An arginine stands out on this target. It sits on a helix, a positive charge beside a largely nonpolar surface, and a binder has to satisfy that charge while covering the greasy side chains around it. The target is a DUF982 domain-containing protein from Rhizobiaceae, and the binder is a nanobody. Structures and outcomes alike are computed: whether a change helps or hurts binding is a prediction that no measurement has confirmed.

Target sequence: MHVHSWKPAVEIEIGLGKYRHIATVEDAARQLLGDWPSSGKAFVRAQQACLDAIEEKASTDRARKAFIDACREADIFVRN

Starting nanobody sequence: QVQLQESGGGLEQPGGSLRLSCATSGVIGEIILTGWYRQAPGKQRELVATFRKSGKTNYADFVEGRFTISRDNAKNTVYLQMNGLRPEDTAVYYCHALVQPPNSPDLSVYWGQGTQVTVSS

Modelled complex:
């Protein structure tokens, strides 16, 4: 029904010069739970933060920050 | 109606083992993740292990190789084999699932009722 949007979108590199536009908690969760290349502490925090945001127990901004941290942990480039 | 049916909790001694089960039914759409969280009294719920649609698994650091998550697709059941139990593993363990409904950008979150695991000191 409704997704949990955040601003600004997070743009993650998926190939040389190619980016994916991640503007919702649900899209971020799908990235983390697909072929995500790492499973360290930032990944675990991002997974939990996204879940909390989907359940409206915490802000979408917290999930956004946690997702960016997980990208950095996984060496996925984020363009501003 | 999606239902998550948990079983397998109980009382164990340090170093003992338990196997938790979570059977899923009633899913319309695609299960993206099934997994286990735990919550001890006075603490926040924390991730234990997940089994992703891709078949990849991940574990929290505190697991330290002692737990193994697995899935039996024919039974739509996910297991958590818990070995080397410690008193600090005492918590309510919750099965959970994330489901992608068909033709929707939403994700639906489902939780089991929880099963108590108690490891004596």

Numbering runs sequentially along each chain, so it does not follow an antibody scheme. The arginine is target Arg30. In the starting model, binder Gln100 hydrogen-bonds to it, and so does the backbone of binder Pro105. Around it lie the target's nonpolar Leu33, Phe43, Val44, Leu51 and Ile54, with Met1, His2 and Val3 at the chain's start. CDR1 and CDR2 cover the Leu33 and Phe43 side, while CDR3 reaches Met1, Val3, Arg30 and Ile54. Each round below tests its changes on the current lead, which at first is the starting design.

## Round 1: L33V/L107S

What happens if binder Leu33, in CDR1, becomes valine while Leu107, in CDR3, becomes serine?

Result: The pair is expected to hurt badly, so the starting design remains the current lead. Before the change, binder Leu33 packs against target Leu33, and Leu107 covers target Glu26 and Ile54. Afterwards the model finds no dependable placement for the binder. Serine is small and polar, so it probably covers Ile54 poorly, but the two changes cannot be separated.

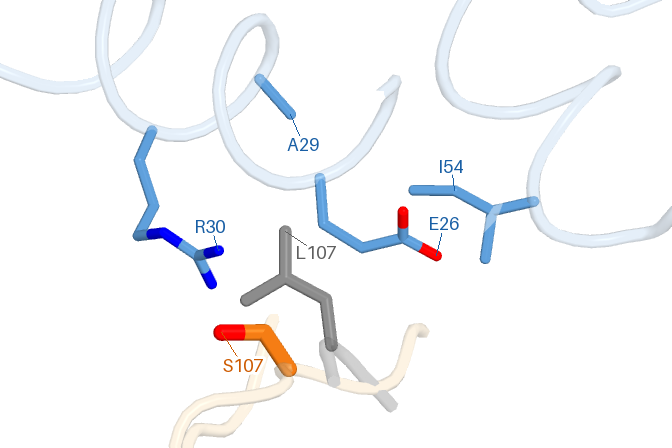
L107S, laid onto the earlier design's pose, near target Glu26, Ala29, Arg30 and Ile54; the old side chain is gray, the new one orange and the target's residues blue. Each close-up shows one of several predicted models, with close polar atoms joined by dashes; the text goes by what most predictions agree on, which may be fewer bonds.

## Round 2: D106L

Binder Asp106, in CDR3, lies against the start of the target chain. Does leucine suit that place better or worse?

Result: This change is expected to help, and D106L becomes part of the current lead. The aspartate side chain hydrogen-bonds to the backbone of target Met1 and packs on that residue. Leucine gives up the hydrogen bond but packs on Met1, His2 and Val3. A nonpolar side chain probably suits Met1 and Val3 better than a charged one, and here a single change accounts for the gain.

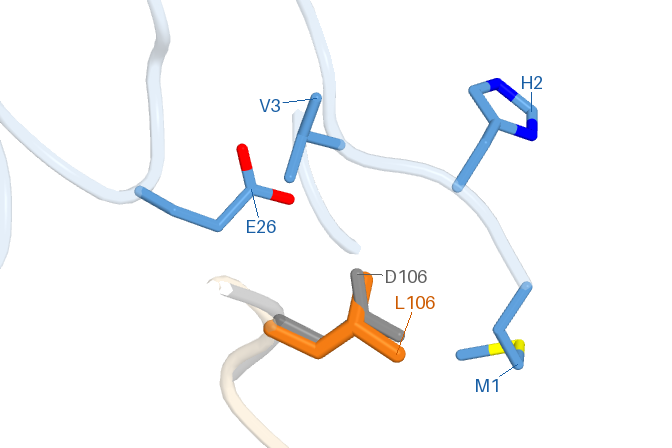
D106L beside target Met1, His2, Val3 and Glu26.

## Round 3: V109L

Can binder Val109, in CDR3, be lengthened to leucine?

Result: Leucine is expected to hurt, and the current lead stays as it is. Both side chains pack on target Leu51 and Glu55, so the listed contacts do not explain the loss. The extra size may fit less comfortably, but that is only an inference.

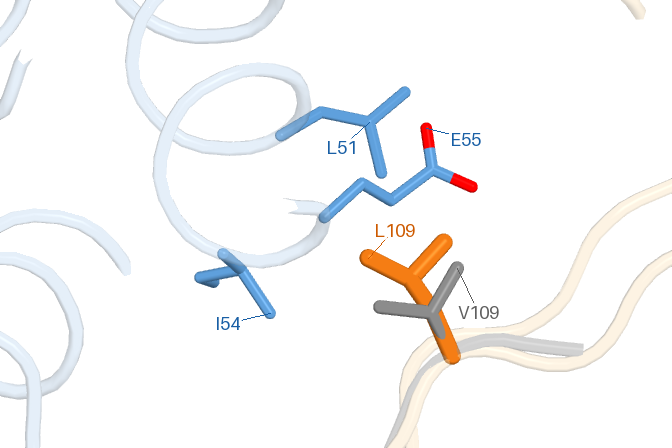
V109L beside target Leu51, Ile54 and Glu55.

## Round 4: Q100R/V109I

What if Gln100, the CDR3 residue facing target Arg30, becomes arginine, and Val109 becomes isoleucine?

Result: A large loss is predicted; these changes are expected to hurt badly and are not kept. In the current lead, Gln100 hydrogen-bonds to target Arg30, and Val109 packs on target Leu51 and Glu55. The altered binder has no reliable modelled position, so its new contacts cannot be read. An arginine facing Arg30 would set like charges together, a likely problem, though V109I may share the blame.

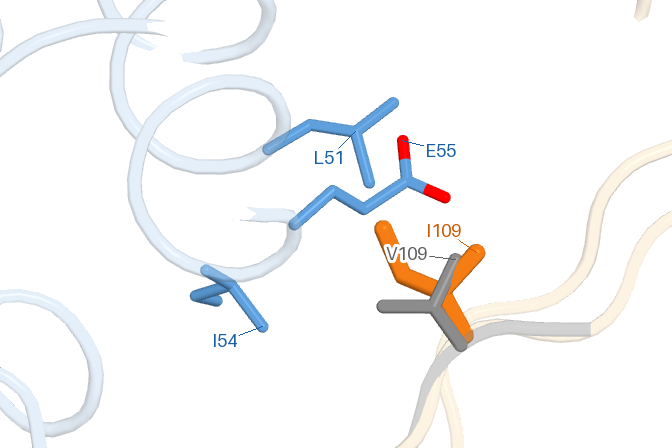
V109I, laid onto the earlier design's pose, near target Leu51, Ile54 and Glu55.

## Round 5: E30R/I32L

In CDR1, how does the binder respond when Glu30 becomes arginine and Ile32 becomes leucine?

Result: Little difference is expected, and the current lead stays without either change. Residue 30 has no lasting contact with the target before or after. Residue 32 packs on target Leu33 in both forms, which is reasonable for two nonpolar side chains of similar size. Elsewhere, binder Leu47 loses its packing on target Val44 and Gln100 loses its hydrogen bond to Arg30, yet the overall prediction hardly moves.

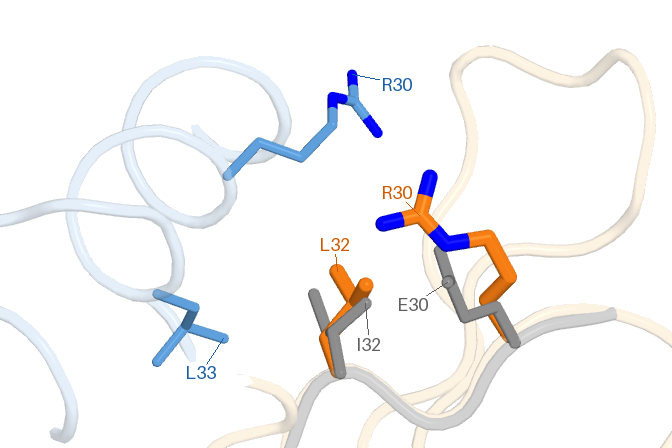
I32L and E30R near target Arg30 and Leu33.

## Round 6: T50K/L107F

Would a lysine at Thr50, by CDR2, and a phenylalanine at Leu107, in CDR3, improve the fit?

Result: Together they are expected to hurt badly, leaving the current lead unchanged. Thr50 makes only slight contact with target Gln47, whereas Leu107 packs on target Glu26 and Ile54. With both changes the predicted complex is too uncertain to yield contacts. Phenylalanine may be too bulky for leucine's place, but this pair does not show which change does the harm.

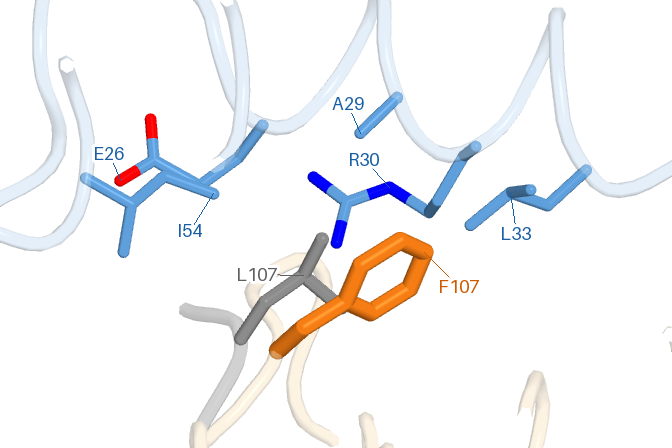
L107F, laid onto the earlier design's pose, near target Glu26, Ala29, Arg30, Leu33 and Ile54.

## Round 7: S104R/P105F

What follows when two neighbours in CDR3 both grow, Ser104 to arginine and Pro105 to phenylalanine?

Result: The double change is expected to hurt badly and goes no further. Ser104 has no lasting contact with the target. Pro105 packs on target Val3, and its backbone hydrogen-bonds to Arg30. No trustworthy arrangement emerges for the new version. Phenylalanine is much larger than proline and may not fit against Val3, though S104R could also contribute.

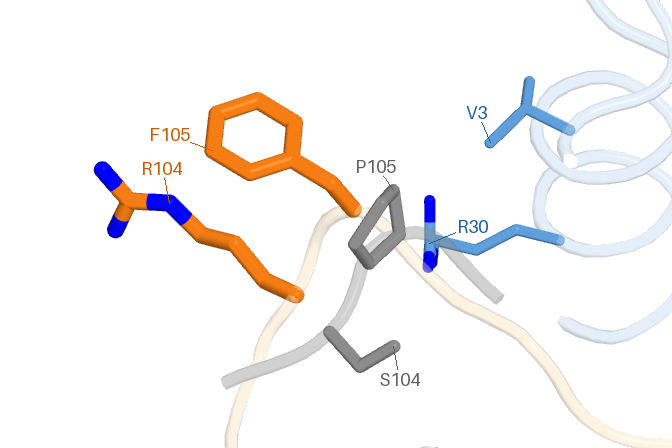
P105F and S104R near target Val3 and Arg30.

## Round 8: P105V/L106W

How do valine at binder residue 105 and tryptophan at residue 106 fare at the target's first residues?

Result: They are expected to hurt, so the current lead keeps Pro105 and Leu106. Val105 preserves the packing on target Val3 and the backbone hydrogen bond to Arg30. Trp106 touches only Met1, where Leu106 also reaches His2 and Val3, and Gln100 loses its hydrogen bond to Arg30. Tryptophan's bulk may suit this spot less well than leucine, but the pair leaves the cause open.

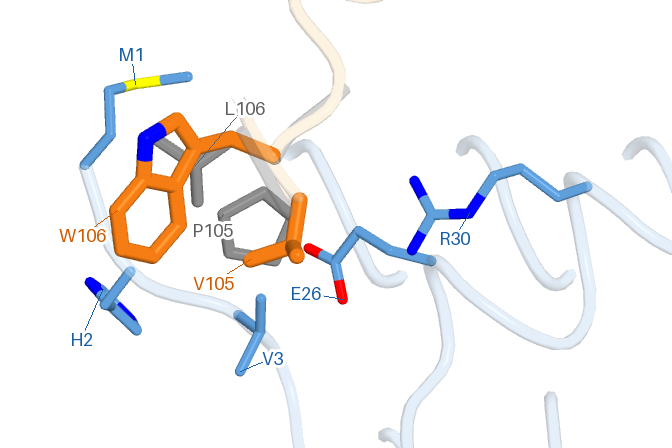
L106W and P105V near target Met1, His2, Val3, Glu26 and Arg30.

## Round 9: K56F/Q100L

Can two polar binder residues, Lys56 in CDR2 and Gln100 in CDR3, give way to phenylalanine and leucine?

Result: This exchange is expected to hurt badly, and neither change is carried forward. Lys56 hydrogen-bonds to the backbone of target Trp36, and Gln100 to target Arg30. The changed binder cannot be placed with confidence. Neither new side chain can form a hydrogen bond, which probably matters, although the share of each change is unknown.

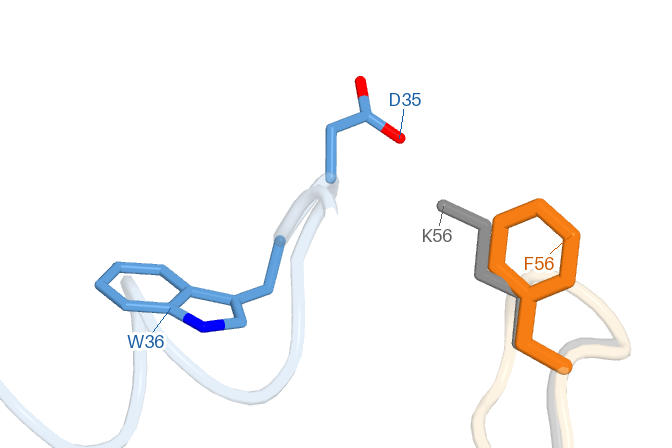
K56F, laid onto the earlier design's pose, near target Asp35 and Trp36.

## Round 10: I32L/P101H

What if Ile32, in CDR1, becomes leucine and Pro101, in CDR3, becomes histidine?

Result: The pair is expected to help, and both changes join the current lead. Residue 32 still packs on target Leu33. Pro101 has no lasting contact, whereas His101 packs on target Met1, and Val109 now also reaches Ile54. The new Met1 contact may contribute to the gain, but P101H is never tested by itself here.

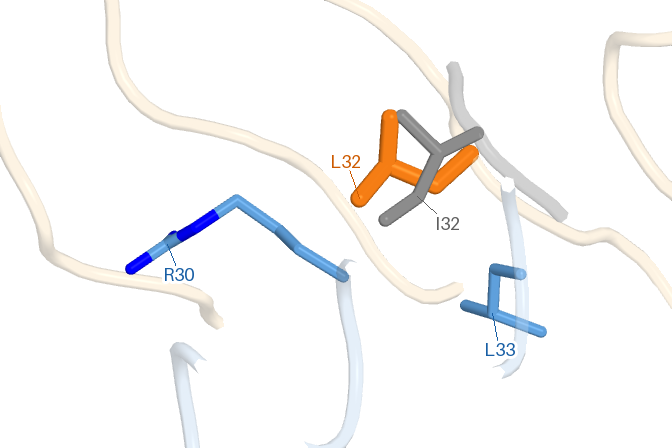
I32L near target Arg30 and Leu33.

## Round 11: Y59M/L106K

Does the binder tolerate methionine in place of Tyr59, in CDR2, together with lysine in place of Leu106?

Result: These changes are expected to hurt, and the current lead stands. Tyr59 only grazes target Val44, and Met59 has no steady contact. Lys106 keeps Met1 but loses His2 and Val3. Binder Asp61 also loses its packing and salt bridge with target Lys41, and His101 no longer packs on Met1. A charged lysine is probably a poorer match for Val3 than leucine, but the effects remain combined.

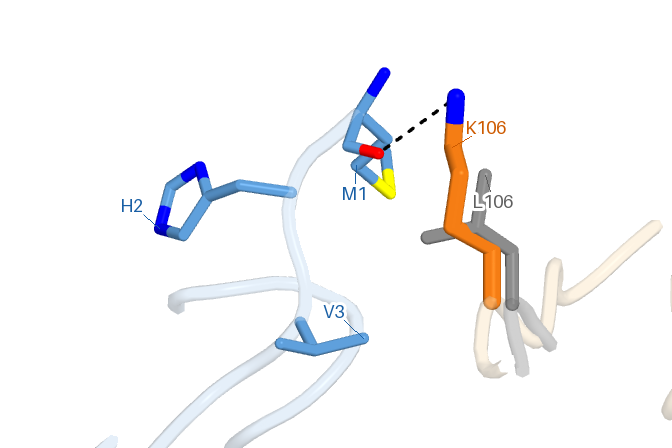
L106K near target Met1, His2 and Val3.

## Round 12: T50P/P105L

Suppose proline enters at Thr50 and leaves residue 105, where leucine takes over. What is the effect?

Result: A large setback is predicted: the pair is expected to hurt badly and is dropped. Residue 50 keeps its slight touch on target Gln47. Leu105 retains the backbone hydrogen bond to Arg30 but loses the packing on Val3, and a new hydrogen bond from binder Asn58 to target Ser39 does not compensate. Losing the nonpolar contact with Val3 may matter, though T50P cannot be excluded as a cause.

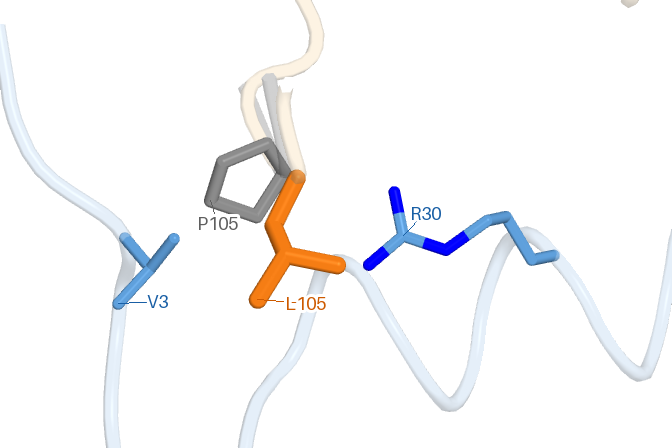
P105L near target Val3 and Arg30.

## Round 13: N58D/V109Y

What do an aspartate at Asn58, in CDR2, and a tyrosine at Val109 do to the interface?

Result: They are expected to hurt, so the current lead is unchanged. Asp58 still packs on target Phe43 and adds a hydrogen bond to Gln47. Tyr109 keeps target Leu51 and Glu55 but loses Ile54. Thr50 gains a hydrogen bond to Gln47 and binder Leu98 gains packing on Leu51, while Trp111 loses its own packing there. Tyrosine may simply be too large for valine's place, but the pair does not prove it.

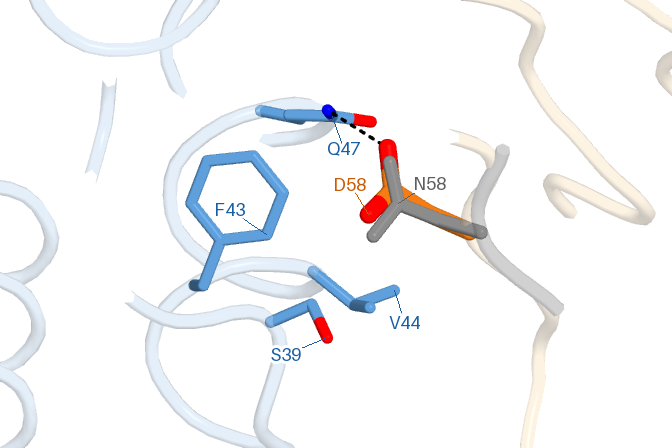
N58D near target Ser39, Phe43, Val44 and Gln47.

## Round 14: L32F/P105M

How does the design respond to phenylalanine at Leu32 and methionine at Pro105?

Result: The combination is expected to hurt badly and is set aside. Phe32 keeps target Leu33 and adds packing on Arg30, so CDR1 appears to gain. Met105 keeps its backbone hydrogen bond to Arg30 but loses Val3. That lost nonpolar contact may weigh more than the added one, though the two changes are not separated.

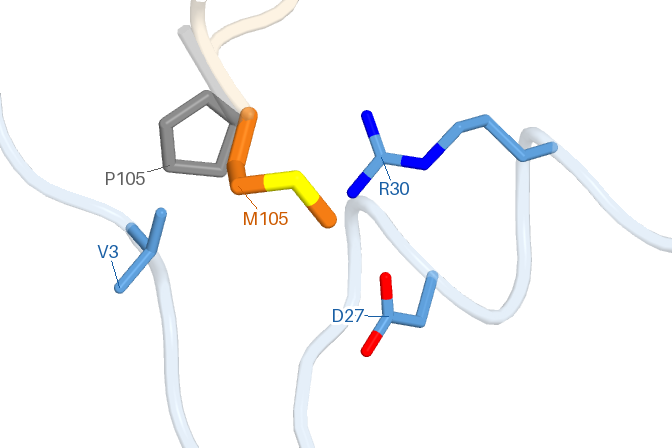
P105M near target Val3, Asp27 and Arg30.

## Round 15: R52E/K53I

What if two positive residues in CDR2 are replaced, Arg52 by glutamate and Lys53 by isoleucine?

Result: Both changes are carried forward, because together they are expected to help. Arg52 hydrogen-bonds to the backbone of target Leu32 and packs on Leu33 and Phe43. Glu52 keeps Leu33 and hydrogen-bonds to Gln47 instead, while Ile53 lightly touches Leu33, where Lys53 had no steady contact. Binder Lys56 gains a hydrogen bond to the backbone of Ser38 and packing on Phe43. Against this, Tyr37 and Trp111 lose packing on Leu51, and Leu47 loses Val44. With contacts both won and lost, the source of the gain stays unclear.

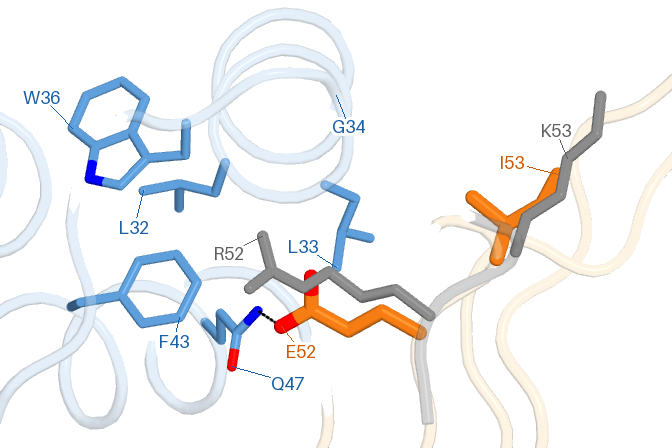
R52E and K53I near target Leu32, Leu33, Gly34, Trp36, Phe43 and Gln47.

## Round 16: L107F

With nothing else altered, does phenylalanine improve on Leu107?

Result: No; the change is expected to hurt, and Leu107 stays in the current lead. Phe107 actually touches more of the target, adding Ala29 and Arg30 to Glu26 and Ile54. Meanwhile, Lys56 loses its hydrogen bond to the backbone of Trp36, and Gln100 loses its bond to Arg30. The larger ring may gain surface at the expense of its surroundings.

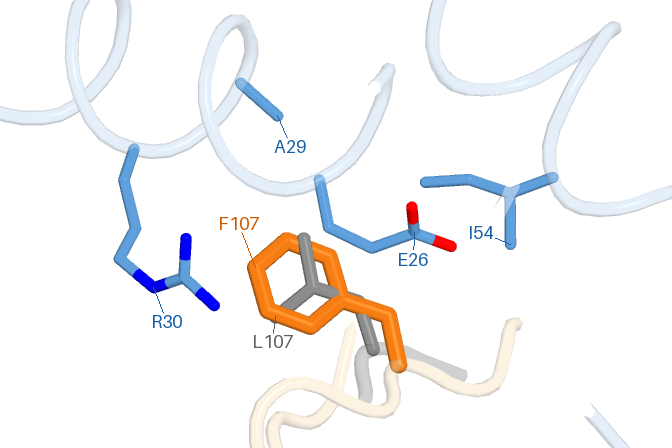
L107F near target Glu26, Ala29, Arg30 and Ile54.

## Round 17: N58D/L107I

What about aspartate at residue 58 with isoleucine, a close relative of leucine, at residue 107?

Result: This pair is expected to hurt badly, and the current lead does not move. Asp58 still packs on target Phe43 and gains a hydrogen bond to Ser39. Ile107 touches the same Glu26 and Ile54 as leucine, and Tyr37 even gains packing on Leu51. Nothing in these contacts explains so large a loss.

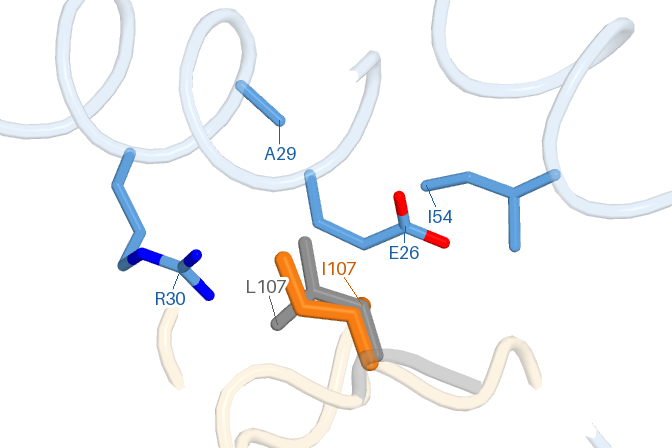
L107I near target Glu26, Ala29, Arg30 and Ile54.

## Round 18: E52D/N58W

Within CDR2, what comes of shortening Glu52 to aspartate and enlarging Asn58 to tryptophan?

Result: The two changes are expected to help, and both enter the current lead. Asp52 gives up target Leu33 and Gln47 for a hydrogen bond to the backbone of Gly34. Trp58 keeps Phe43, adds packing on Ser39 and Val44, and hydrogen-bonds to the backbone of Ser39. Binder Leu33 gains Gln47, while Lys56 loses its contacts with Ser38 and Phe43. A large aromatic side chain probably suits Phe43 and Val44, but this round alone does not isolate it.

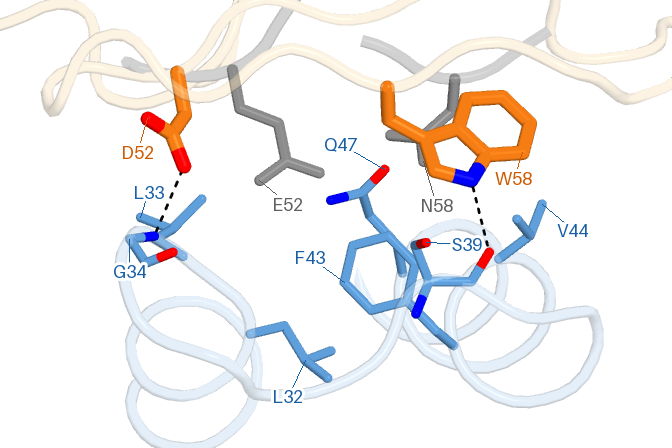
N58W and E52D near target Leu32, Leu33, Gly34, Ser39, Phe43, Val44 and Gln47.

## Round 19: D52E

If Trp58 stays, does returning residue 52 to glutamate matter?

Result: Hardly any effect is expected, so the current lead keeps Asp52. Glu52 retains the hydrogen bond to the backbone of target Gly34 and adds packing on Leu33. Tyr37 gains Leu51 and binder Arg45 gains a salt bridge with target Asp52, while binder Leu33 loses Gln47. Since either acid serves about equally beside Trp58, the previous round's predicted gain most likely comes from N58W.

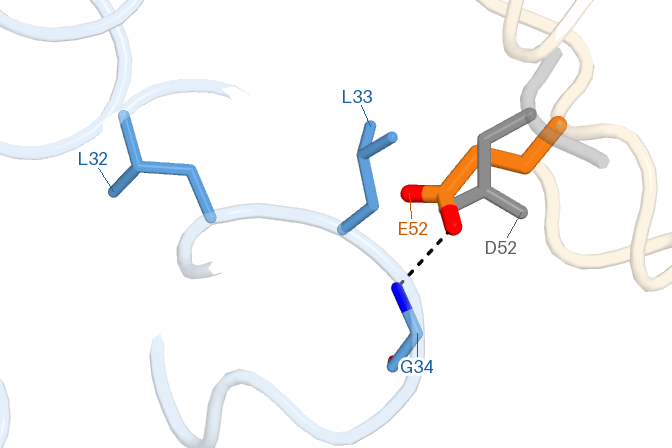
D52E near target Leu32, Leu33 and Gly34.

## The overall best

The final lead carries I32L, R52D, K53I, N58W, P101H and D106L relative to the starting design, and together they are expected to help greatly.

Final nanobody sequence: QVQLQESGGGLEQPGGSLRLSCATSGVIGEILLTGWYRQAPGKQRELVATFDISGKTWYADFVEGRFTISRDNAKNTVYLQMNGLRPEDTAVYYCHALVQHPNSPLLSVYWGQGTQVTVSS

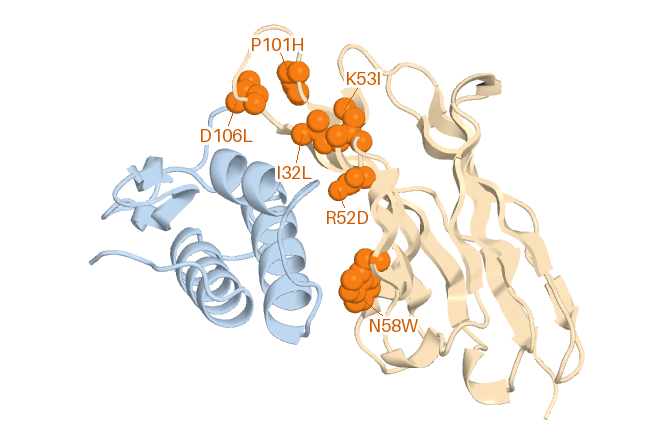
The whole final complex, with the target pale blue, the binder pale orange and the side chains that differ from the start shown as orange spheres.

## What does this target want from a binder?

The predictions favor a close nonpolar fit in CDR3. Residue 106 should be leucine, to cover Met1, His2 and Val3; aspartate is poorer there, and tryptophan and lysine appear only in losing pairs. Leu107 and Val109 are best left alone: L107F and V109L each hurt by themselves, and the other replacements fail in company. Pro105 also looks worth keeping, for Val3 and Arg30, although all its replacements were tested alongside other changes.

In CDR2, the predictions favor a large aromatic residue at 58, where tryptophan covers Phe43 and Val44. Residue 52 can be aspartate or glutamate. Lys56 and Gln100 supply polar contacts to the Trp36 backbone and Arg30, and replacing both with nonpolar side chains is predicted to be costly. Yet the Gln100 bond also disappears in a round with no real change, so its weight is uncertain. In CDR1, leucine or isoleucine at 32 suits target Leu33. His101 may help through Met1, but its share is unproven.

What should be avoided is a positive charge facing Arg30, and extra bulk in CDR3 added merely to touch more of the target. More contacts do not guarantee a better prediction, and matching contacts do not guarantee an equal one.